# Minibinder variants against a MutH/Sau3AI domain protein

The target is a DNA mismatch repair MutH/type II restriction enzyme Sau3AI domain-containing protein from unclassified Enterobacteriaceae. The sequence used here may be a single domain of it.

Target sequence: MDYMNINKIFSNNINSEKILLLRASLITGHYLINIAKWLNYNIPINLNKDKGWIGKLIELYLLGNKQKNTFNQDIPQIGIEIKTIPIDEKGNTINDTFICSFPLINKKVFIWNKSKLYKKLSKILWIPIITKSKNTPLSMRVIGKPIIWKPSKKDYKKLYNDWIGLITLFISGNIENINYYNGTILVVKTKSKKNKLIKTINKDNNIILTKSRAFYLKKNFTKLFFIKYK

The site lies mostly on helices and loops near the target's N-terminus, with a contribution from a loop much later in the chain. The binder is an 82-residue helical minibinder.

Starting binder sequence: MGPGERAELERSTLEDLQQIEREVEADLADPDKELDAVEFAIRFDALSDNAQRVGDFNPDAKREMSEIVERIADRIIDRALR

In silico complex, binder last:
């Protein structure tokens, strides 16, 4: 297969969720490094120096040329988020999954159905990456069967309850006290590098320094998406 | 785009989609034949774009074309993921 033909074929203009799923299904069962070779995409020595590499590779394949800042509208037209997710051979997810940044700006009003989290969770194309363990070489990682997923009514209730609880802890000045168990399926974790702090405003309107935070889906929740592997 | 060009786009897009569907079904009916899913996806993606363009002047034709597109995609996805 000619690498240049693949790039020409998959335009940036995705206009159907079914077409996106078709593209994803064509790489099922292939090694990641074979896809990278097809796309003439640089293969890193290890993922520690390029932690987003797998996601970037899959987005390059599915969406064609890298997005420019001026073309953000093409992906929102179908309202779907693309997420890669490592699973083991039994379909268990290996890590909690990053969704989006946590807002550290203390607004008076937070609205669930207008939040970035709500938007990004509304519909997701999951691209599982079959990975025995964190130590599995990049050359041995295989692309699994894609799944288009959206939250059930029950899932939305859990997500909202987790979100409101986590936002309330932030608003009340308890950002440093958020732990893994404050949410049932949603969790807030630190995201910034150890020595990189950002400014936020506490409940007393004082500027404080803290690490950035992000929303994650817990692995015990996301493993339910891949039951068919069991 | 002029009326003649619109009519030709609509006609050729529908005929090509119907032809791709026949080819996919023929390939799937032969258990020994390997489906060239990448080749079909190439042709299919281009015709999907044309069907959207038809929708600018004939929404009913776009709806018919979209149904064909969805059927073809389902068949290819089912084979590729088996």
């Amino acid at each position: 297969m000619d690498y240049m033909n693949i790039n020409k074929i998959f335009s940036n203009n995705i206009n159907s969720e079914k077409i996106l799923l078709l593209r994803a299904s064509l790489i099922t069962g292939h090694y990641l490094i074979n896809i990278a070779k097809w796309l003439n995409y640089n293969i890193p020595i290890n993922l520690n120096k390029d932690k987003g590499w797998i996601g970037k590779l899959i987005e390059l394949y599915l969406l064609g040329n890298k997005q420019k800042n001026t073309f953000n509208q093409d992906i929102p037209q179908i309202g779907i988020e693309i997420k890669t997710i490592p699973i083991d051979e039994k379909g268990n997810t290996i890590n909690d999954t990053f969704i989006c940044s946590f807002p550290l700006i203390n607004k008076k009003v937070f609205i669930w159905n207008k939040s970035k989290l709500y938007k990004k969770l509304s519909k997701i194309l999951w691209i599982p990456i079959i990975t025995k363990s964190k130590n599995t070489p990049l050359s041995m990682r295989v692309i699994g069967k894609p799944i288009i997923w959206k939250p059930s009514k029950k899932d939305y209730k859990k997500l909202y309850n987790d979100w409101i609880g986590l936002i309330t802890l932030f608003i009340s000045g308890n950002i440093e006290n958020i732990n893994y168990y404050n949410g049932t399926i949603l969790v807030v974790k630190t995201k910034s590098k150890k020595n990189k702090l950002i400014k936020t405003i506490n409940k007393d309107n004082n500027i404080i320094l803290t690490k950035s935070r992000a929303f994650y889906l817990k692995k015990n929740f996301t493993k339910l998406f891949f039951i068919k592997y069991k | 785009m002029g009326p003649g060009e619109r009519a030709e786009l609509e006609r050729s897009t529908l005929e090509d989609l119907q032809q791709i569907e026949r080819e996919v079904e023929a390939d799937l009916a032969d258990p020994d034949k390997e489906l060239d899913a990448v080749e079909f996806a190439i042709r299919f993606d281009a015709l999907s774009d044309n069907a959207q363009r038809v929708g600018d002047f004939n929404p009913d034709a776009k709806r018919e074309m979209s149904e064909i597109v969805e059927r073809i995609a389902d068949r290819i996805i089912d084979r590729a993921l088996r």

All structures and outcomes here come from a prediction model, and no binding has been measured. Each variant is made from, and compared with, the best design so far, called the template. Changes are always in the binder, and target residues are identified as such.

## I77L

I77, in binder helix 3, becomes its isomer leucine. The starting design cannot be placed reliably on the target, so the isoleucine has no assignable contacts. Introduce I77L and what you get is no real shift in predicted binding. The placement stays uncertain, leaving no contacts to interpret, and the starting design remains the template.

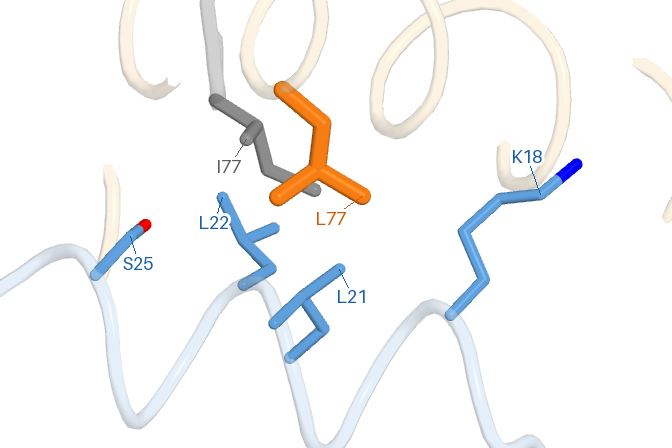
I77L near target K18, L21, L22 and S25, with the old side chain in gray, the new one in orange and target residues in blue. Here and below, any dashes link polar atoms that lie close in one sampled model; a bond that most other predictions lack is treated as absent in the text.

## I77D

The same isoleucine, still without defined partners, becomes a negatively charged aspartate. The predicted interaction between the target and the I77D variant suffers. Neither design has a dependable pose to explain this, though the contrast with leucine suggests that the position prefers a hydrophobic side chain. The change is dropped.

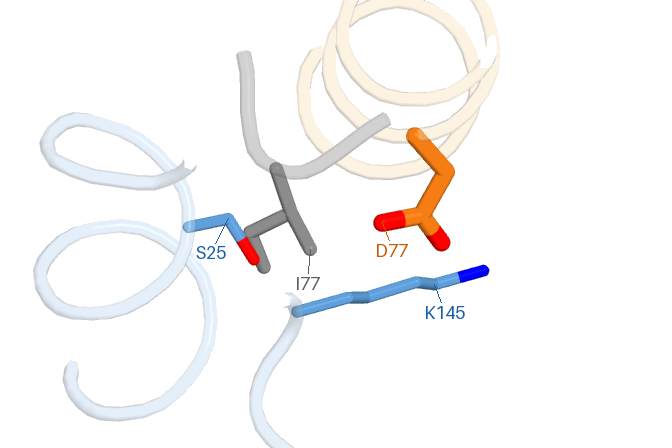
I77D near target S25 and K145, with the old binder laid onto the new pose.

## D45E

D45, in helix 2, also has no assignable contacts, and glutamate keeps its charge while adding a methylene. With D45E in place, the binder is predicted to outbind the template. It now adopts a defined pose, in which E45 rests against target F10 and forms a salt bridge with target R23. The longer side chain probably makes it easier to combine charge pairing with nonpolar contact. This variant becomes the template.

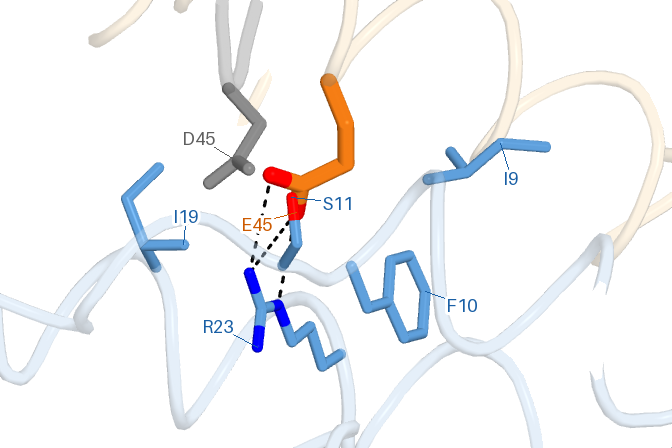
D45E among target I9, F10, S11, I19 and R23.

## A41L

A41, in helix 2, only grazes target I9 and L26, and is replaced by the larger leucine. Introduce A41L and the computed binding stays about the same. L41 lies against target L26 and Y61, but the pose shifts. Binder I42 loses target I9, E45 loses target F10, and A73 trades target K18 for L22. The gains and losses may simply cancel, and the template keeps alanine.

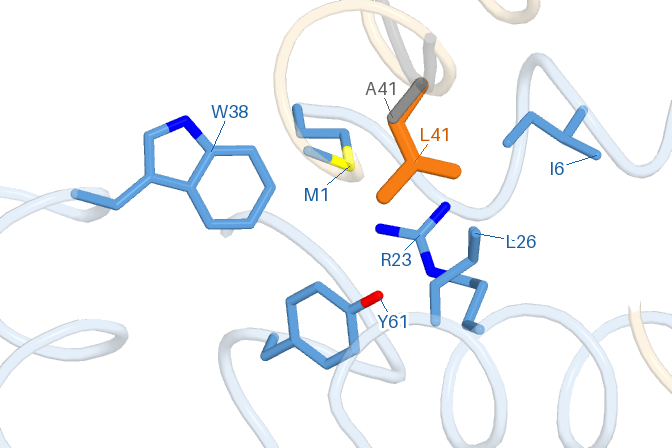
A41L with target M1, I6, R23, L26, W38 and Y61, the old binder superimposed on the new pose.

## I77R

In the current template, I77 nestles against target K18, L21 and L22. Here it becomes arginine. The modelled interaction with the target suffers badly, and the binder no longer has a reliable placement. Arginine would put a positive charge beside two leucines and a lysine, a likely mismatch with both. Together with the leucine and aspartate variants, this argues for a nonpolar residue here, and I77 stays.

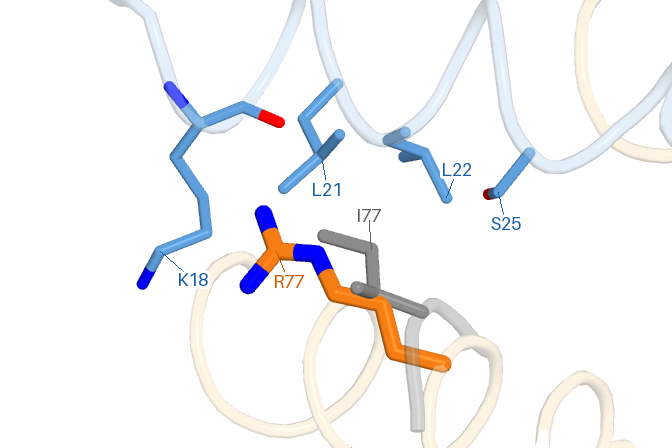
I77R laid onto the earlier design's pose, beside target K18, L21, L22 and S25.

## E70R and R82H

E70, in helix 3, touches target K18 and forms a salt bridge with it, while the terminal R82 makes a backbone hydrogen bond to target K145. With E70R and R82H in place, the binder is predicted to underperform the template by a wide margin. No trustworthy pose emerges. Repulsion between R70 and target K18 is plausible, but this variant cannot separate the two changes. Neither is kept.

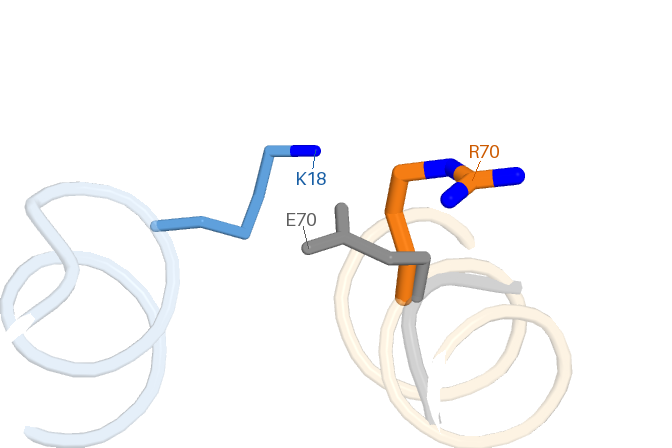
E70R beside target K18, with the variant overlaid on the earlier design's pose.

## E70D

E70, the partner of target K18, is shortened to aspartate. Introduce E70D and what you get is essentially unchanged predicted binding. D70 retains the salt bridge but gives up the packing against that lysine, which suggests that side-chain length matters little while the residue stays acidic. The template keeps E70.

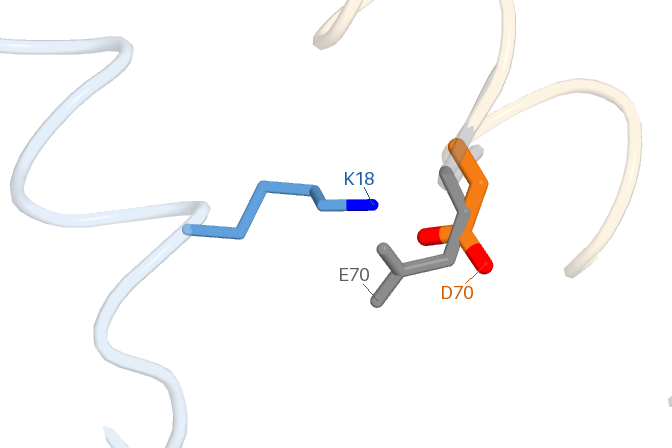
E70D next to target K18.

## L35Y and D74R

Loop residue L35, which just brushes target L26, becomes tyrosine. D74, which forms a salt bridge from helix 3 to target K18, becomes arginine. The predicted interaction between the target and this variant suffers heavily, and its pose is unresolved. Reversing the charge beside the lysine is a likely cause, although the bulkier tyrosine could contribute. Both changes are dropped.

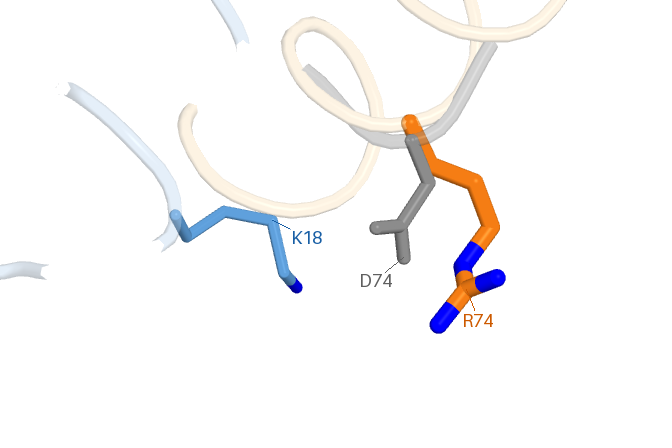
D74R and target K18, with the variant placed on the earlier design's pose.

## E70K

E70, still paired with target K18, becomes lysine with no accompanying change. With E70K in place, the binder is expected to fall far short of the template. The model cannot settle on a placement. A positive residue at position 70 is thus enough to cause a large decline, probably by repelling target K18, which fits both the tolerated aspartate and the variant carrying arginine. E70 stays.

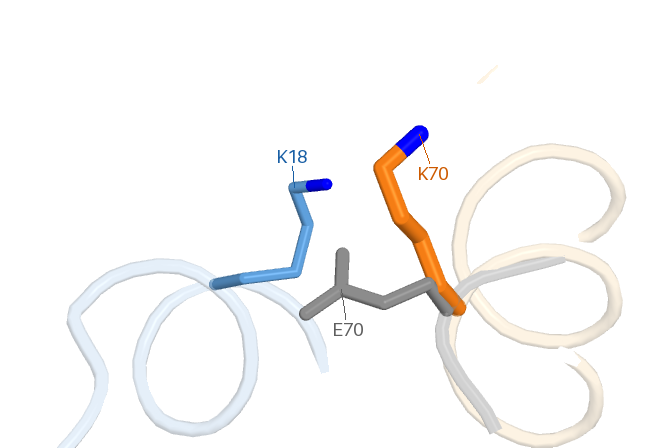
E70K near target K18, shown on the earlier design's pose.

## E45W

E45 contacts target F10 and pairs with target R23. Introduce tryptophan here and what you get is a steep decline in predicted binding. The complex loses its defined arrangement. Tryptophan cannot form the salt bridge, and its large ring may not fit the space that a flexible glutamate occupies. The template is unchanged.

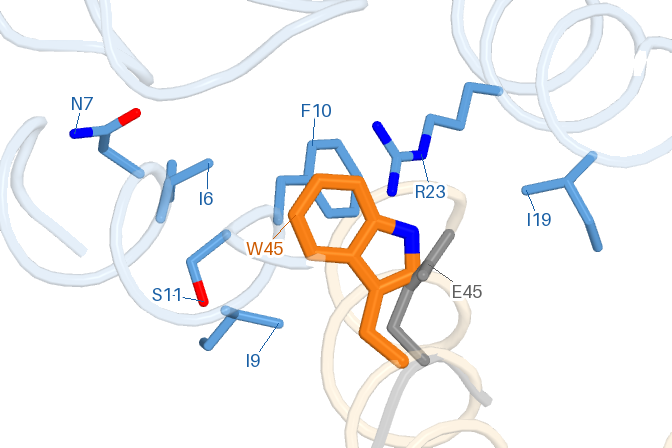
E45W overlaid on the earlier design's pose, among target residues including I9, F10, S11, I19 and R23.

## F44K

F44, in helix 2, leans on target L22 and is changed to lysine. The computed interaction between the target and the F44K variant suffers severely. There is no dependable pose to inspect, but burying a charge against a hydrophobic part of the target is likely to be costly. The change is not carried forward.

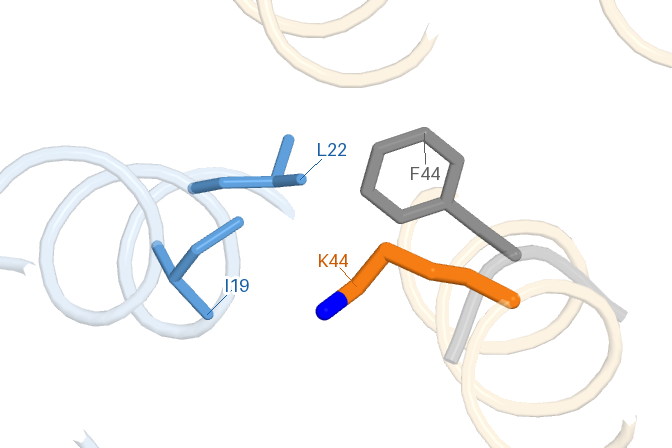
F44K by target I19 and L22, with the variant laid onto the earlier design's pose.

## V38L and A80L

V38, in helix 2, contacts target W38, and A80, in helix 3, contacts target S25. With V38L and A80L in place, the binder is predicted to outbind the template by a large margin.

L38 now sits against target M1, D2, Y3 and I6, while L80 reaches target L26 as well as S25. Elsewhere, binder D49 gains a hydrogen bond to target S11, and D74 adds packing against target K18, although E70 loses its salt bridge to that lysine. The larger hydrophobic side chains probably fill out the interface, but neither can be credited alone. Both enter the template.

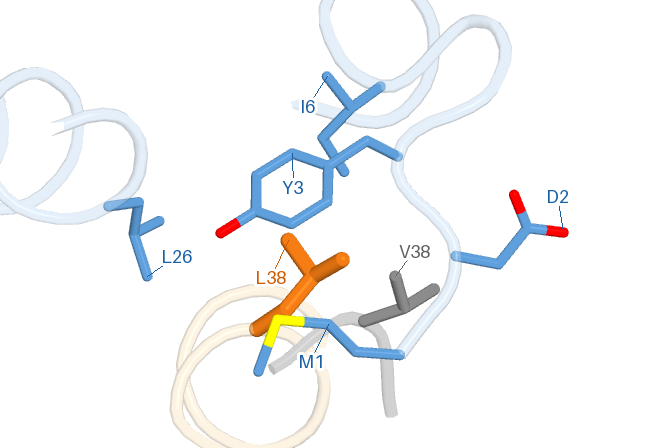
V38L with target M1, D2, Y3, I6 and L26, the old binder laid onto the new pose.

## A73W and D74E

A73 and D74 both lie against target K18, and D74 also forms a salt bridge with it. Introduce A73W with D74E and the result is a sharp fall in modelled binding. The binder's position becomes uncertain. Tryptophan may be too bulky where alanine approaches the target helix, though the longer acid could also disturb the pairing with the lysine. Neither change is kept.

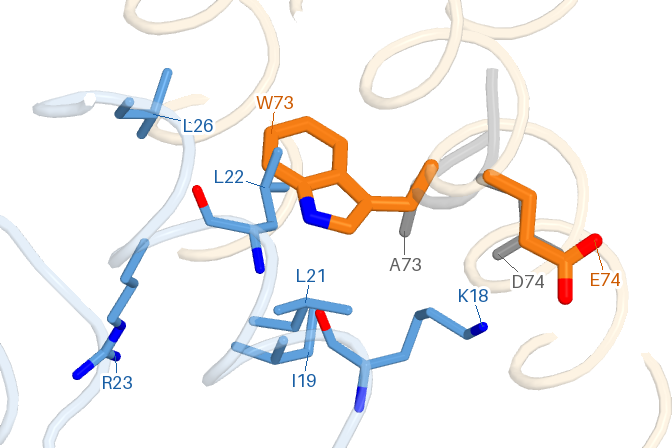
A73W and D74E on the earlier design's pose, with target K18, I19, L21, L22, R23 and L26.

## E45D

In this template, E45 touches target F10 and I19, hydrogen-bonds to the backbone of target S11 and pairs with target R23. The change restores the starting aspartate. The predicted interaction between the target and the E45D variant suffers.

D45 keeps the salt bridge, the hydrogen bond and the contact with target F10, but lies against target S11 instead of I19, which binder V69 now touches. These small differences explain the decline only partly. Glutamate's extra reach may give a better fit, consistent with D45E, and E45 stays.

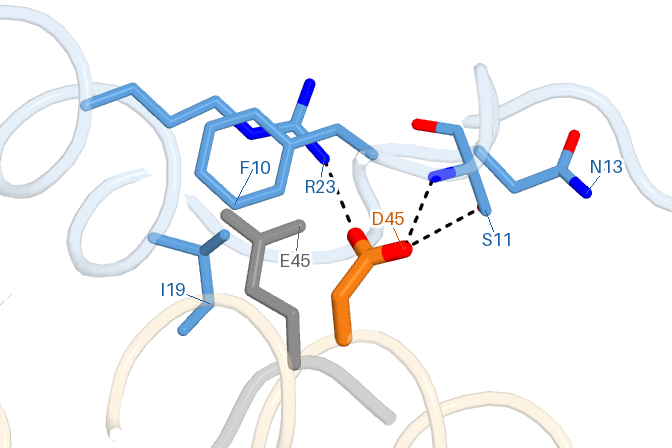
E45D among target F10, S11, N13, I19 and R23.

## F44L

F44, now in contact with target I19 and L22, becomes the smaller but still hydrophobic leucine. With F44L in place, the binder appears in the prediction to outbind the template. L44 retains only the contact with target I19, which binder V69 also gains. That V69 contact arises with E45D too, so it is unlikely to be the whole explanation. Leucine may fit more comfortably than the aromatic ring while avoiding lysine's charge. The change is kept.

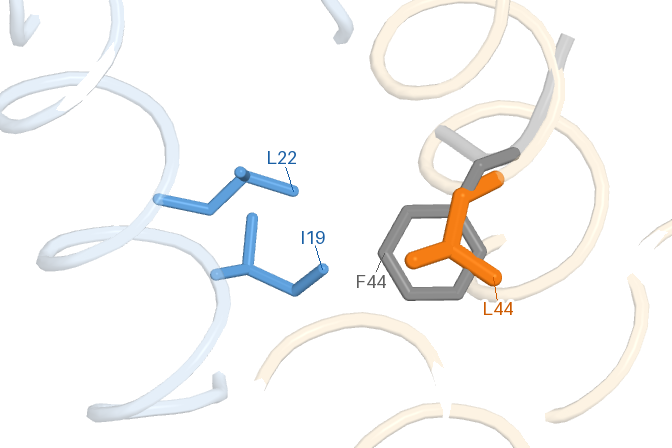
F44L beside target I19 and L22.

## The highest-ranked design

The best design overall carries V38L, F44L, D45E and A80L. Its predicted binding is far better than that of the start, and its interface is modelled with confidence.

Final binder sequence: MGPGERAELERSTLEDLQQIEREVEADLADPDKELDALEFAIRLEALSDNAQRVGDFNPDAKREMSEIVERIADRIIDRLLR

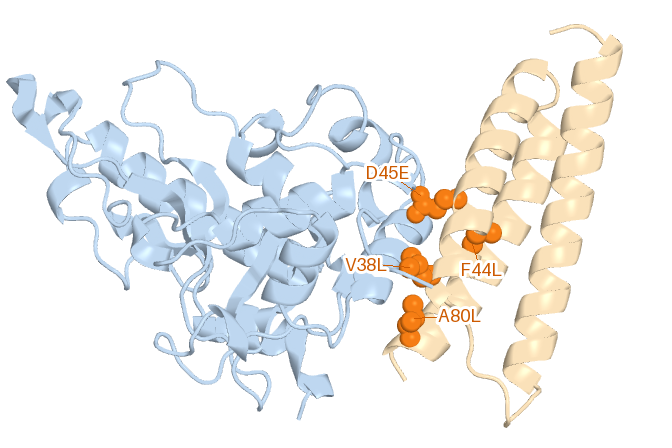
The whole final complex, with the target in pale blue, the binder in pale orange and side chains that differ from the start as orange spheres.

## What this target wants from a binder

The predictions favor a hydrophobic face across binder helices 2 and 3. On helix 2, L38 and I42 cover the target's N-terminal residues, A41 meets target L22 and L26, and L44 meets target I19. On helix 3, I76, I77 and L80 follow the target helix from K18 to L26, and L81 reaches target K145 and P146. Leucine is preferred to phenylalanine at position 44, and leucines at 38 and 80 are favored as a pair. Enlarging A41 to leucine brings no gain.

The predictions also favor acids facing the target's basic residues. Glutamate is the best residue tried at position 45, opposite target R23. D74 pairs with target K18, and nearby position 70 accepts either acid.

The things to avoid are a positive charge at 44 or 70, either charge at 77, and tryptophan at 45. Arginine at 74 and tryptophan at 73 are also suspect, although each appears only alongside another change.